Researcher: The target is the CRISPR-associated protein Cas2 from Pseudomonadota: MANNIFISYDLNTPGQNYNNLIEQIKNLGNWAHVQHSLWHVKSNLNATQIRDALLRHIDKNDNLVVIDTSNNAISWSNVSTAVAQHLNSTWNA

The starting nanobody, numbered sequentially along its chain, is: QVQLQESGGGLVQAGGSLRLSCAASGSDVSLNLMTWYRQAPGKQREWVATMFSNGYTVYASSVEGRFTLSRDNAKNTVYLQMNSLKPEDTAVYYCNLFEDDENYWGQGTQVTVSS

Co-folded model of the target and the binder:
């Protein structure tokens, strides 16, 4: 069964070509562009696998959050220390 | 109907190499996510590697640097080149094709790595 995935990002490099990120999101499965920086996809990959696949298409100043609602899982790249601490302490509490 | 057939498994000594093949019919490997999983006795099925339709690949940390995905679109076949094999790589290896929210599985091929 495919997972319900939400992908959210902040892209912070003006003029950088993010077309490869968008193409990679669409390659994960059936997709919808829900908001400017928010996508829903149905994928057989989990949150960590999807994050790792997308990281190659963003730079270190960009933020990425991947949520797998089918398995109650979250992964991220480059959120603030305070946000990471909040997520780590509350997600499975 | 989508059908997948794995081949290339066998018995190999530690440090050796094998190449697994997954031949597909009923769907195009170049248009879909192609994934290898493995399952050792008494363990859950473990993700090994995925090739995206655009050719990008991602690997589990346990196999990165030792395993390489490739494909031959003319033969509609995906390959998993397994080098520097270890006894912990012993498992049944399954090919998976993901299309239109559906997973398709092969029957698996046994890989046994002896010390």
């Amino acid at each position: 069964m495919a997972n319900n995935i939400f992908i959210s990002y902040d892209l912070n490099t003006p003029g950088q070509n993010y077309n490869n990120l968008i193409e990679q999101i669409k390659n994960l499965g059936n997709w919808a562009h829900v908001q400017h920086s928010l996508w829903h996809v149905k994928s057989n990959l989990n949150a960590t696998q999807i994050r790792d696949a997308l990281l190659r298409h963003i730079d270190k100043n960009d933020n990425l959050v991947v949520i797998d609602t089918s398995n109650n899982a979250i992964s991220w790249s480059n959120v603030s220390t305070a946000v990471a601490q909040h997520l780590n302490s509350t997600w499975n509490a | 109907q989508v059908q997948l057939q794995e081949s290339g498994g066998g018995l190999v000594q530690a440090g050796g190499s094998l190449r697994l093949s997954c031949a597909a019919s009923g769907s195009d490997v170049s248009l879909n996510l192609m994934t290898w999983y493995r399952q050792a006795p008494g363990k859950q099925r473990e993700w090994v590697a995925t090739m995206f339709s655009n050719g990008y690949t991602v690997y589990a940390s346990s196999v990165e640097g030792r395993f390489t995905l490739s494909r031959d679109n003319a033969k509609n076949t995906v390959y998993l080149q397994m080098n520097s094999l270890k006894p912990e790589d012993t498992a049944v290896y399954y090919c998976n094709l993901f299309e239109d929210d559906e997973n398709y599985w092969g029957q698996g091929t046994q890989v046994t790595v002896s010390s």

How does it sit?

Modeller: Its CDR2 lies against the target's helical residues Gln24, Asn27, Leu28, Ala53 and Arg56. CDR3 meets the strand residues Lys42 and Ser43 and the loop residues Ala2, Asn30 and Asn44. Binder Leu33 in CDR1 rests on Leu28, and framework Trp47 on Gln49. All structures and outcomes here are computed, without experimental testing.

Researcher: What do p.Thr35Ser in CDR1 and p.Ser53Pro in CDR2 do?

Modeller: The modelled interface improves greatly, making this design the incumbent. Thr35 only grazes target Asn44, and serine has no lasting contact. Ser53 hydrogen-bonds to target Asn27, whereas proline packs against it. The ring may also stiffen the loop, though neither substitution is tested alone.

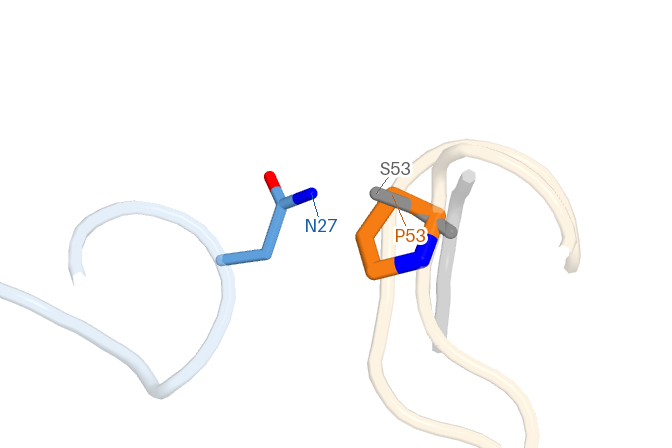
The p.Ser53Pro substitution beside Asn27, with the old side chain gray, the new one orange and target residues blue. Throughout, dashed lines are the polar contacts of just the one model drawn; only those that persist from model to model count as bonds in the text.

Researcher: And adding p.Asn54Asp and p.Val58Leu, both in CDR2?

Modeller: Predicted binding is stronger, so both carry forward in the new incumbent. Position 54 trades packing on target Glu23 and a hydrogen bond to Gln24 for a salt bridge with Arg56, whose positive charge suits aspartate. The longer Leu58 packs on Gln49 instead of Ala53. The gain belongs to the pair, and comes despite binder Tyr56 losing touch with Gln24 and His57.

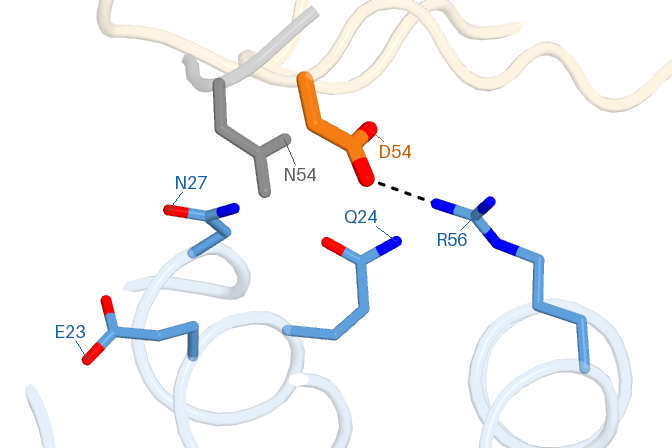
The p.Asn54Asp substitution with target Glu23, Gln24, Asn27 and Arg56.

Researcher: What about p.Phe98Asn with p.Asn103Tyr in CDR3?

Modeller: That design comes out far behind in the prediction, with no reliable placement. In the incumbent, Phe98 packs against target Ala2, Lys42, Ser43 and Asn44, while Asn103 hydrogen-bonds to Asn44. A small amide probably cannot replace the ring, nor bulky tyrosine the compact amide.

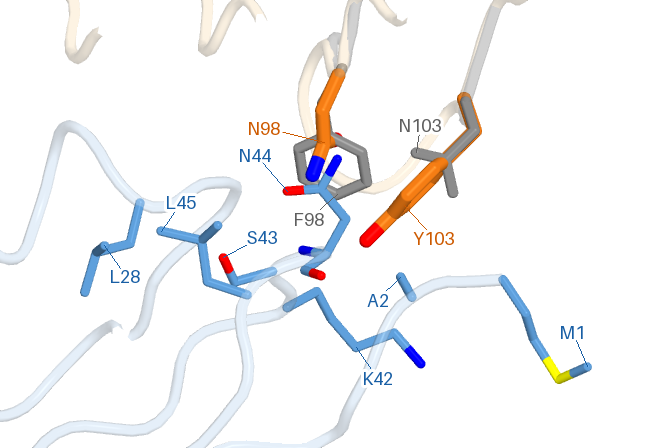
The p.Phe98Asn and p.Asn103Tyr substitutions overlaid on the earlier pose, near target Lys42, Ser43 and Asn44.

Researcher: How do p.Tyr56His in CDR2 and p.Phe98Ile fare?

Modeller: They are predicted to weaken binding sharply, and the pose is uncertain. Tyr56 normally lies on target Ala53 and Arg56, where histidine offers less surface. Isoleucine is hydrophobic but lacks Phe98's flat face.

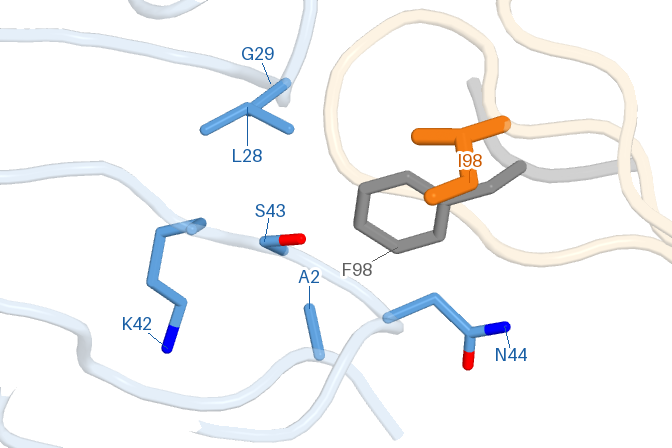
The p.Phe98Ile substitution near target Ala2, Lys42, Ser43 and Asn44.

Researcher: And p.Asp101Thr with p.Asn103Phe, both in CDR3?

Modeller: The modelled interface deteriorates badly, leaving no dependable pose. Asp101 hydrogen-bonds to target Asn30 and packs against it and Lys42. Threonine removes a negative charge beside that lysine, and phenylalanine's side chain cannot hydrogen-bond to Asn44.

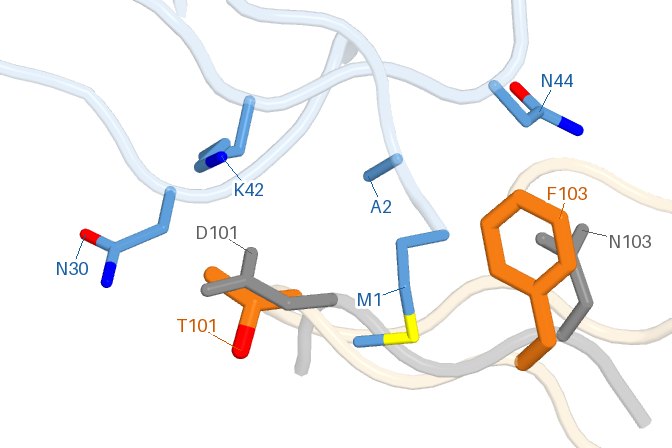
The p.Asp101Thr and p.Asn103Phe substitutions near target Asn30, Lys42 and Asn44.

Researcher: What happens with p.Thr50Ile and p.Pro53Ala in CDR2?

Modeller: This is a much poorer predicted binder, and it sits differently. Thr50 packs on target Leu45, but isoleucine merely brushes Gln24, Ala53 and Arg56. The new alanine keeps no steady contact where proline meets Asn27. Either substitution could drive the shift.

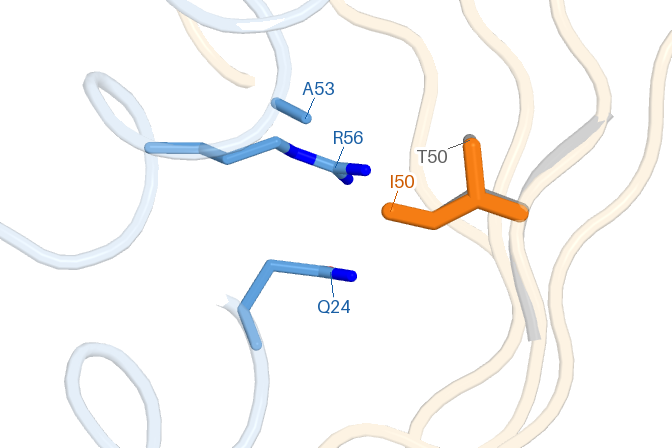
The p.Thr50Ile substitution near target Gln24, Ala53 and Arg56, with the old binder overlaid on the new pose.

Researcher: What about p.Asp54Arg with p.Asp101Gly?

Modeller: Predicted binding is far weaker. Reversing the charge replaces the salt bridge to target Arg56 with packing and a salt bridge at Glu23, and binder Leu58 picks up Ala53. Glycine only skims Ala2 and Asn30, losing Asp101's hydrogen bond and Lys42 contact. The new contacts apparently fail to compensate.

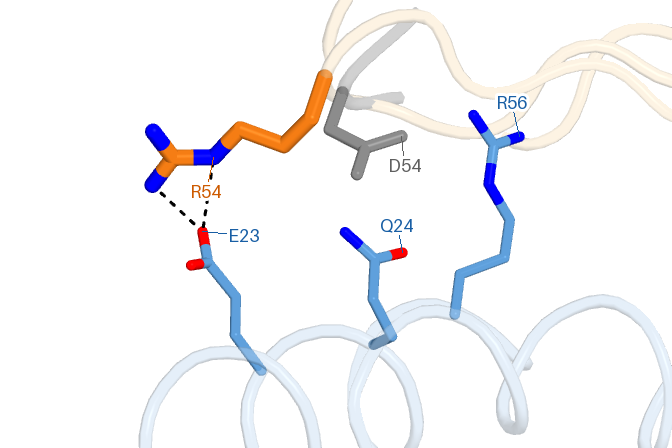
The p.Asp54Arg substitution with target Glu23, Gln24 and Arg56.

Researcher: And p.Leu58Phe with p.Phe98Met?

Modeller: The pair falls far behind in the prediction and cannot be placed with confidence. Phenylalanine may be too bulky where Leu58 meets target Gln49, and flexible methionine may not reproduce Phe98's packing.

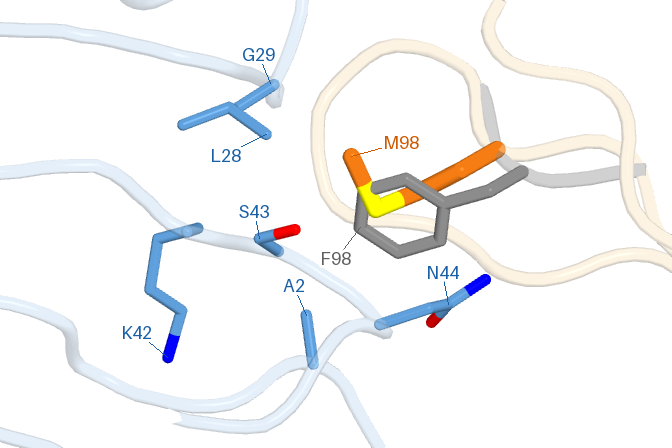
The p.Phe98Met substitution near target Ala2, Lys42, Ser43 and Asn44.

Researcher: How about p.Pro53Gly with p.Asn96Leu in CDR3?

Modeller: The modelled interface deteriorates steeply, and its geometry is unresolved. Glycine removes the ring that rests on target Asn27 and may loosen CDR2. Leucine resembles Asn96 in size but cannot form its hydrogen bond to target Asn44.

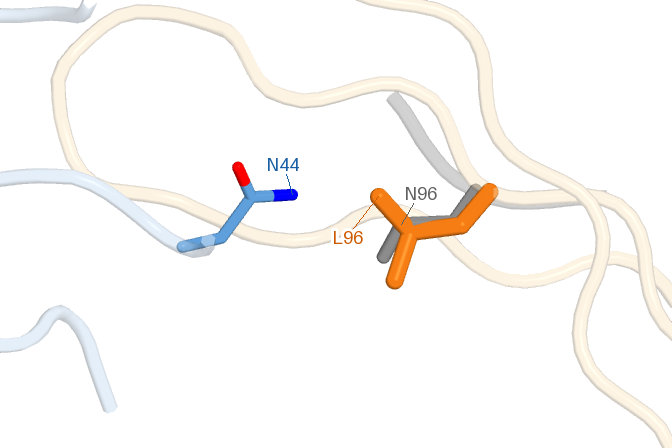
The p.Asn96Leu substitution beside target Asn44.

Researcher: What do p.Phe98Leu and p.Asp100Ser in CDR3 give?

Modeller: A much poorer predicted binder, without a trustworthy pose. Asp100 has only marginal contact with target Asn30, so losing Phe98's broad packing is the likelier cause, though removing a charge could matter too.

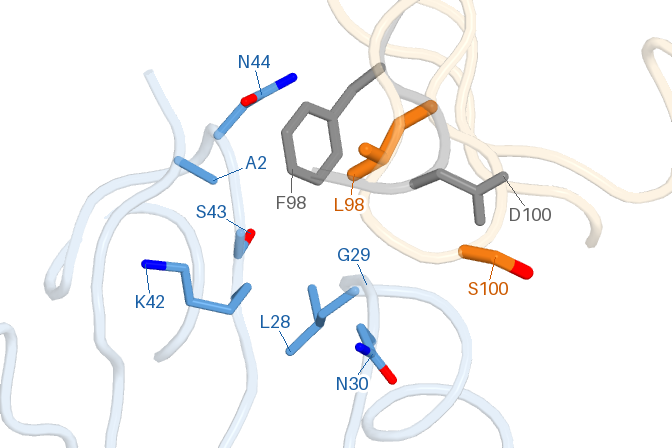
The p.Phe98Leu and p.Asp100Ser substitutions near target Ala2, Asn30, Lys42 and Asn44.

Researcher: And p.Pro53Lys with p.Leu58Val?

Modeller: Predicted binding is much weaker, with no clear docking position. Flexible lysine replaces the compact ring on target Asn27, and valine may fall short of Gln49. Valine is present in the earlier designs, which do dock, casting more suspicion on lysine.

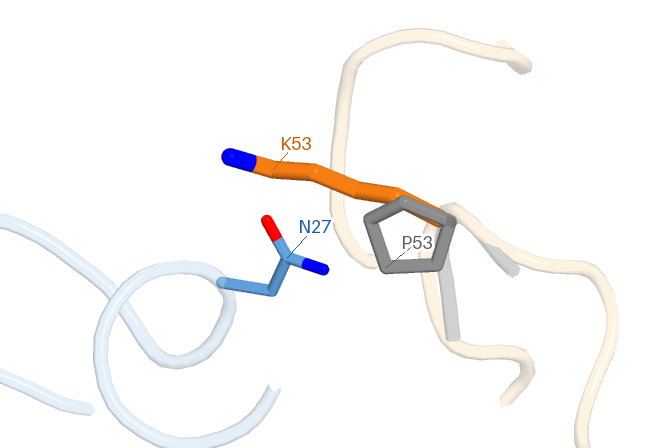
The p.Pro53Lys substitution beside target Asn27.

Researcher: What about p.Pro53Trp with p.Asp101Pro?

Modeller: The design ends up far behind in the prediction, its orientation in doubt. Tryptophan is much larger than the proline against target Asn27. Proline at 101 has no polar side chain for Asn30 and might distort CDR3.

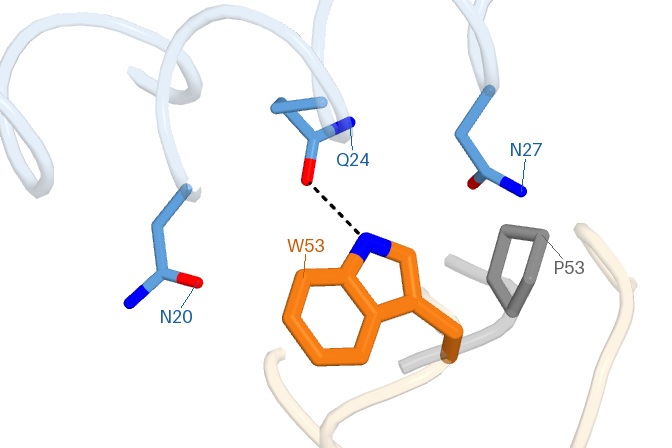
The p.Pro53Trp substitution near target Asn20, Gln24 and Asn27.

Researcher: How do p.Phe52Thr and p.Pro53Arg in CDR2 compare?

Modeller: They are predicted to weaken binding greatly. Phe52 packs among target Gln24, Leu28, Leu45 and Ala53, while threonine just grazes Gln24 and Leu28. Arginine keeps the packing on Asn27, adds Gly29 and hydrogen-bonds to the backbone of Lys26 and Asn27. Binder Leu58 also gains Ala53. These additions seem not to offset vacating a largely hydrophobic patch.

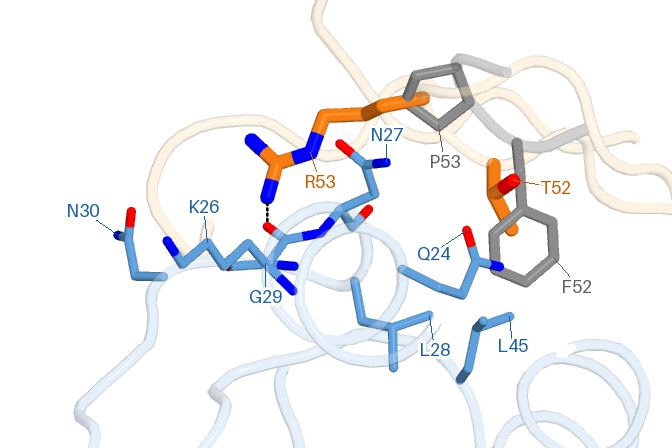
The p.Phe52Thr and p.Pro53Arg substitutions near target Gln24, Lys26, Asn27, Leu28 and Leu45.

Researcher: And p.Phe52Tyr with p.Tyr56His?

Modeller: The modelled interface deteriorates severely, and no convincing pose emerges. Tyrosine keeps the ring, but its hydroxyl may fit poorly near target Leu28 and Leu45. Histidine could again cover Ala53 and Arg56 less well, so the cause is ambiguous.

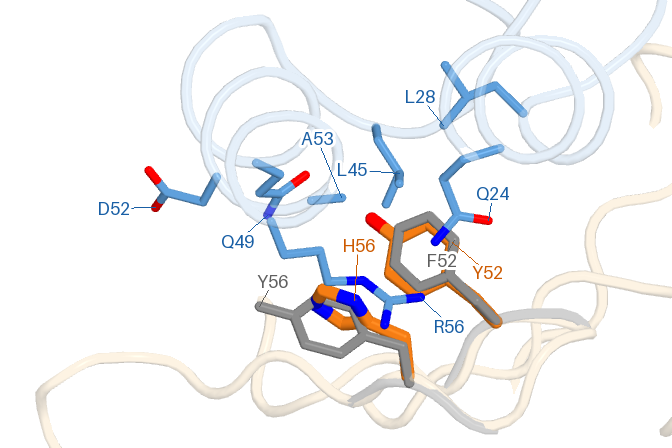
The p.Phe52Tyr and p.Tyr56His substitutions overlaid on the earlier pose, near target Leu28, Leu45, Ala53 and Arg56.

Researcher: What about p.Leu33Phe in CDR1 with p.Asn103Ser?

Modeller: It is a far poorer predicted binder, with uncertain placement. Leu33 nestles against target Leu28 and Leu45, where a larger ring might crowd. Serine can hydrogen-bond but may be too short to reach Asn44.

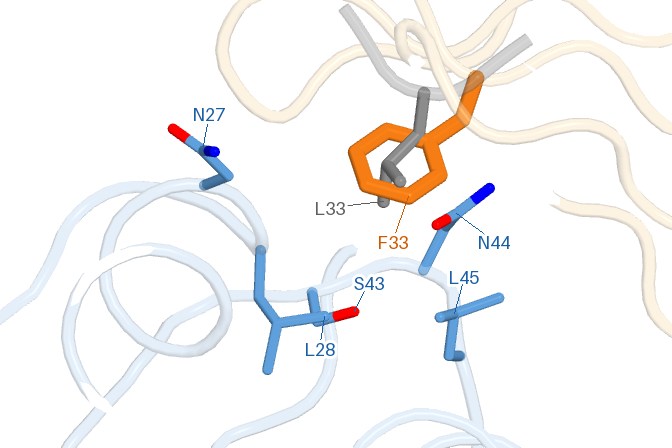
The p.Leu33Phe substitution near target Leu28, Asn44 and Leu45.

Researcher: And p.Leu33Phe with p.Asp101Asn?

Modeller: Predicted binding is again much weaker, and the pose unreliable. Asparagine could still hydrogen-bond to target Asn30 but carries no charge beside Lys42. The shared phenylalanine is a suspect, though it is never isolated.

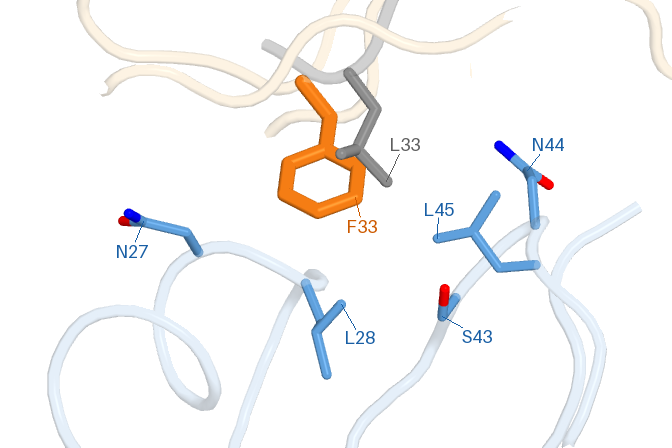
The p.Leu33Phe substitution with target Asn27, Leu28 and Leu45.

Researcher: Which design is best overall?

Modeller: The incumbent carrying p.Thr35Ser, p.Ser53Pro, p.Asn54Asp and p.Val58Leu. It comes out far ahead of the start in the prediction, with moderate confidence in its interface.

Its sequence is: QVQLQESGGGLVQAGGSLRLSCAASGSDVSLNLMSWYRQAPGKQREWVATMFPDGYTLYASSVEGRFTLSRDNAKNTVYLQMNSLKPEDTAVYYCNLFEDDENYWGQGTQVTVSS

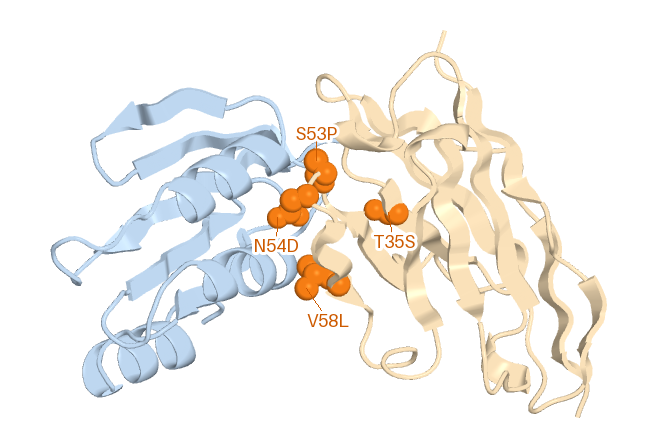
The final complex, with the target pale blue, the binder pale orange and side chains that differ from the start as orange spheres.

Researcher: What does this target want from a binder?

Modeller: The predictions favor binder Leu33, Thr50 and Phe52 around the target's hydrophobic Leu28 and Leu45. Along the helices, they favor compact Pro53 on Asn27, acidic Asp54 and aromatic Tyr56 at Arg56, and Leu58 with Trp47 on Gln49. In CDR3, they favor Phe98's ring against Ala2 and Lys42 to Asn44, the amides of Asn96 and Asn103 bonding to Asn44, and acidic Asp101 beside Asn30 and Lys42.

Because substitutions come in pairs, each preference is an inference. The predictions argue against replacing Phe52, Pro53 or Phe98, enlarging Leu33, shrinking Tyr56 or giving up CDR3's polar contacts, even when new contacts appear elsewhere.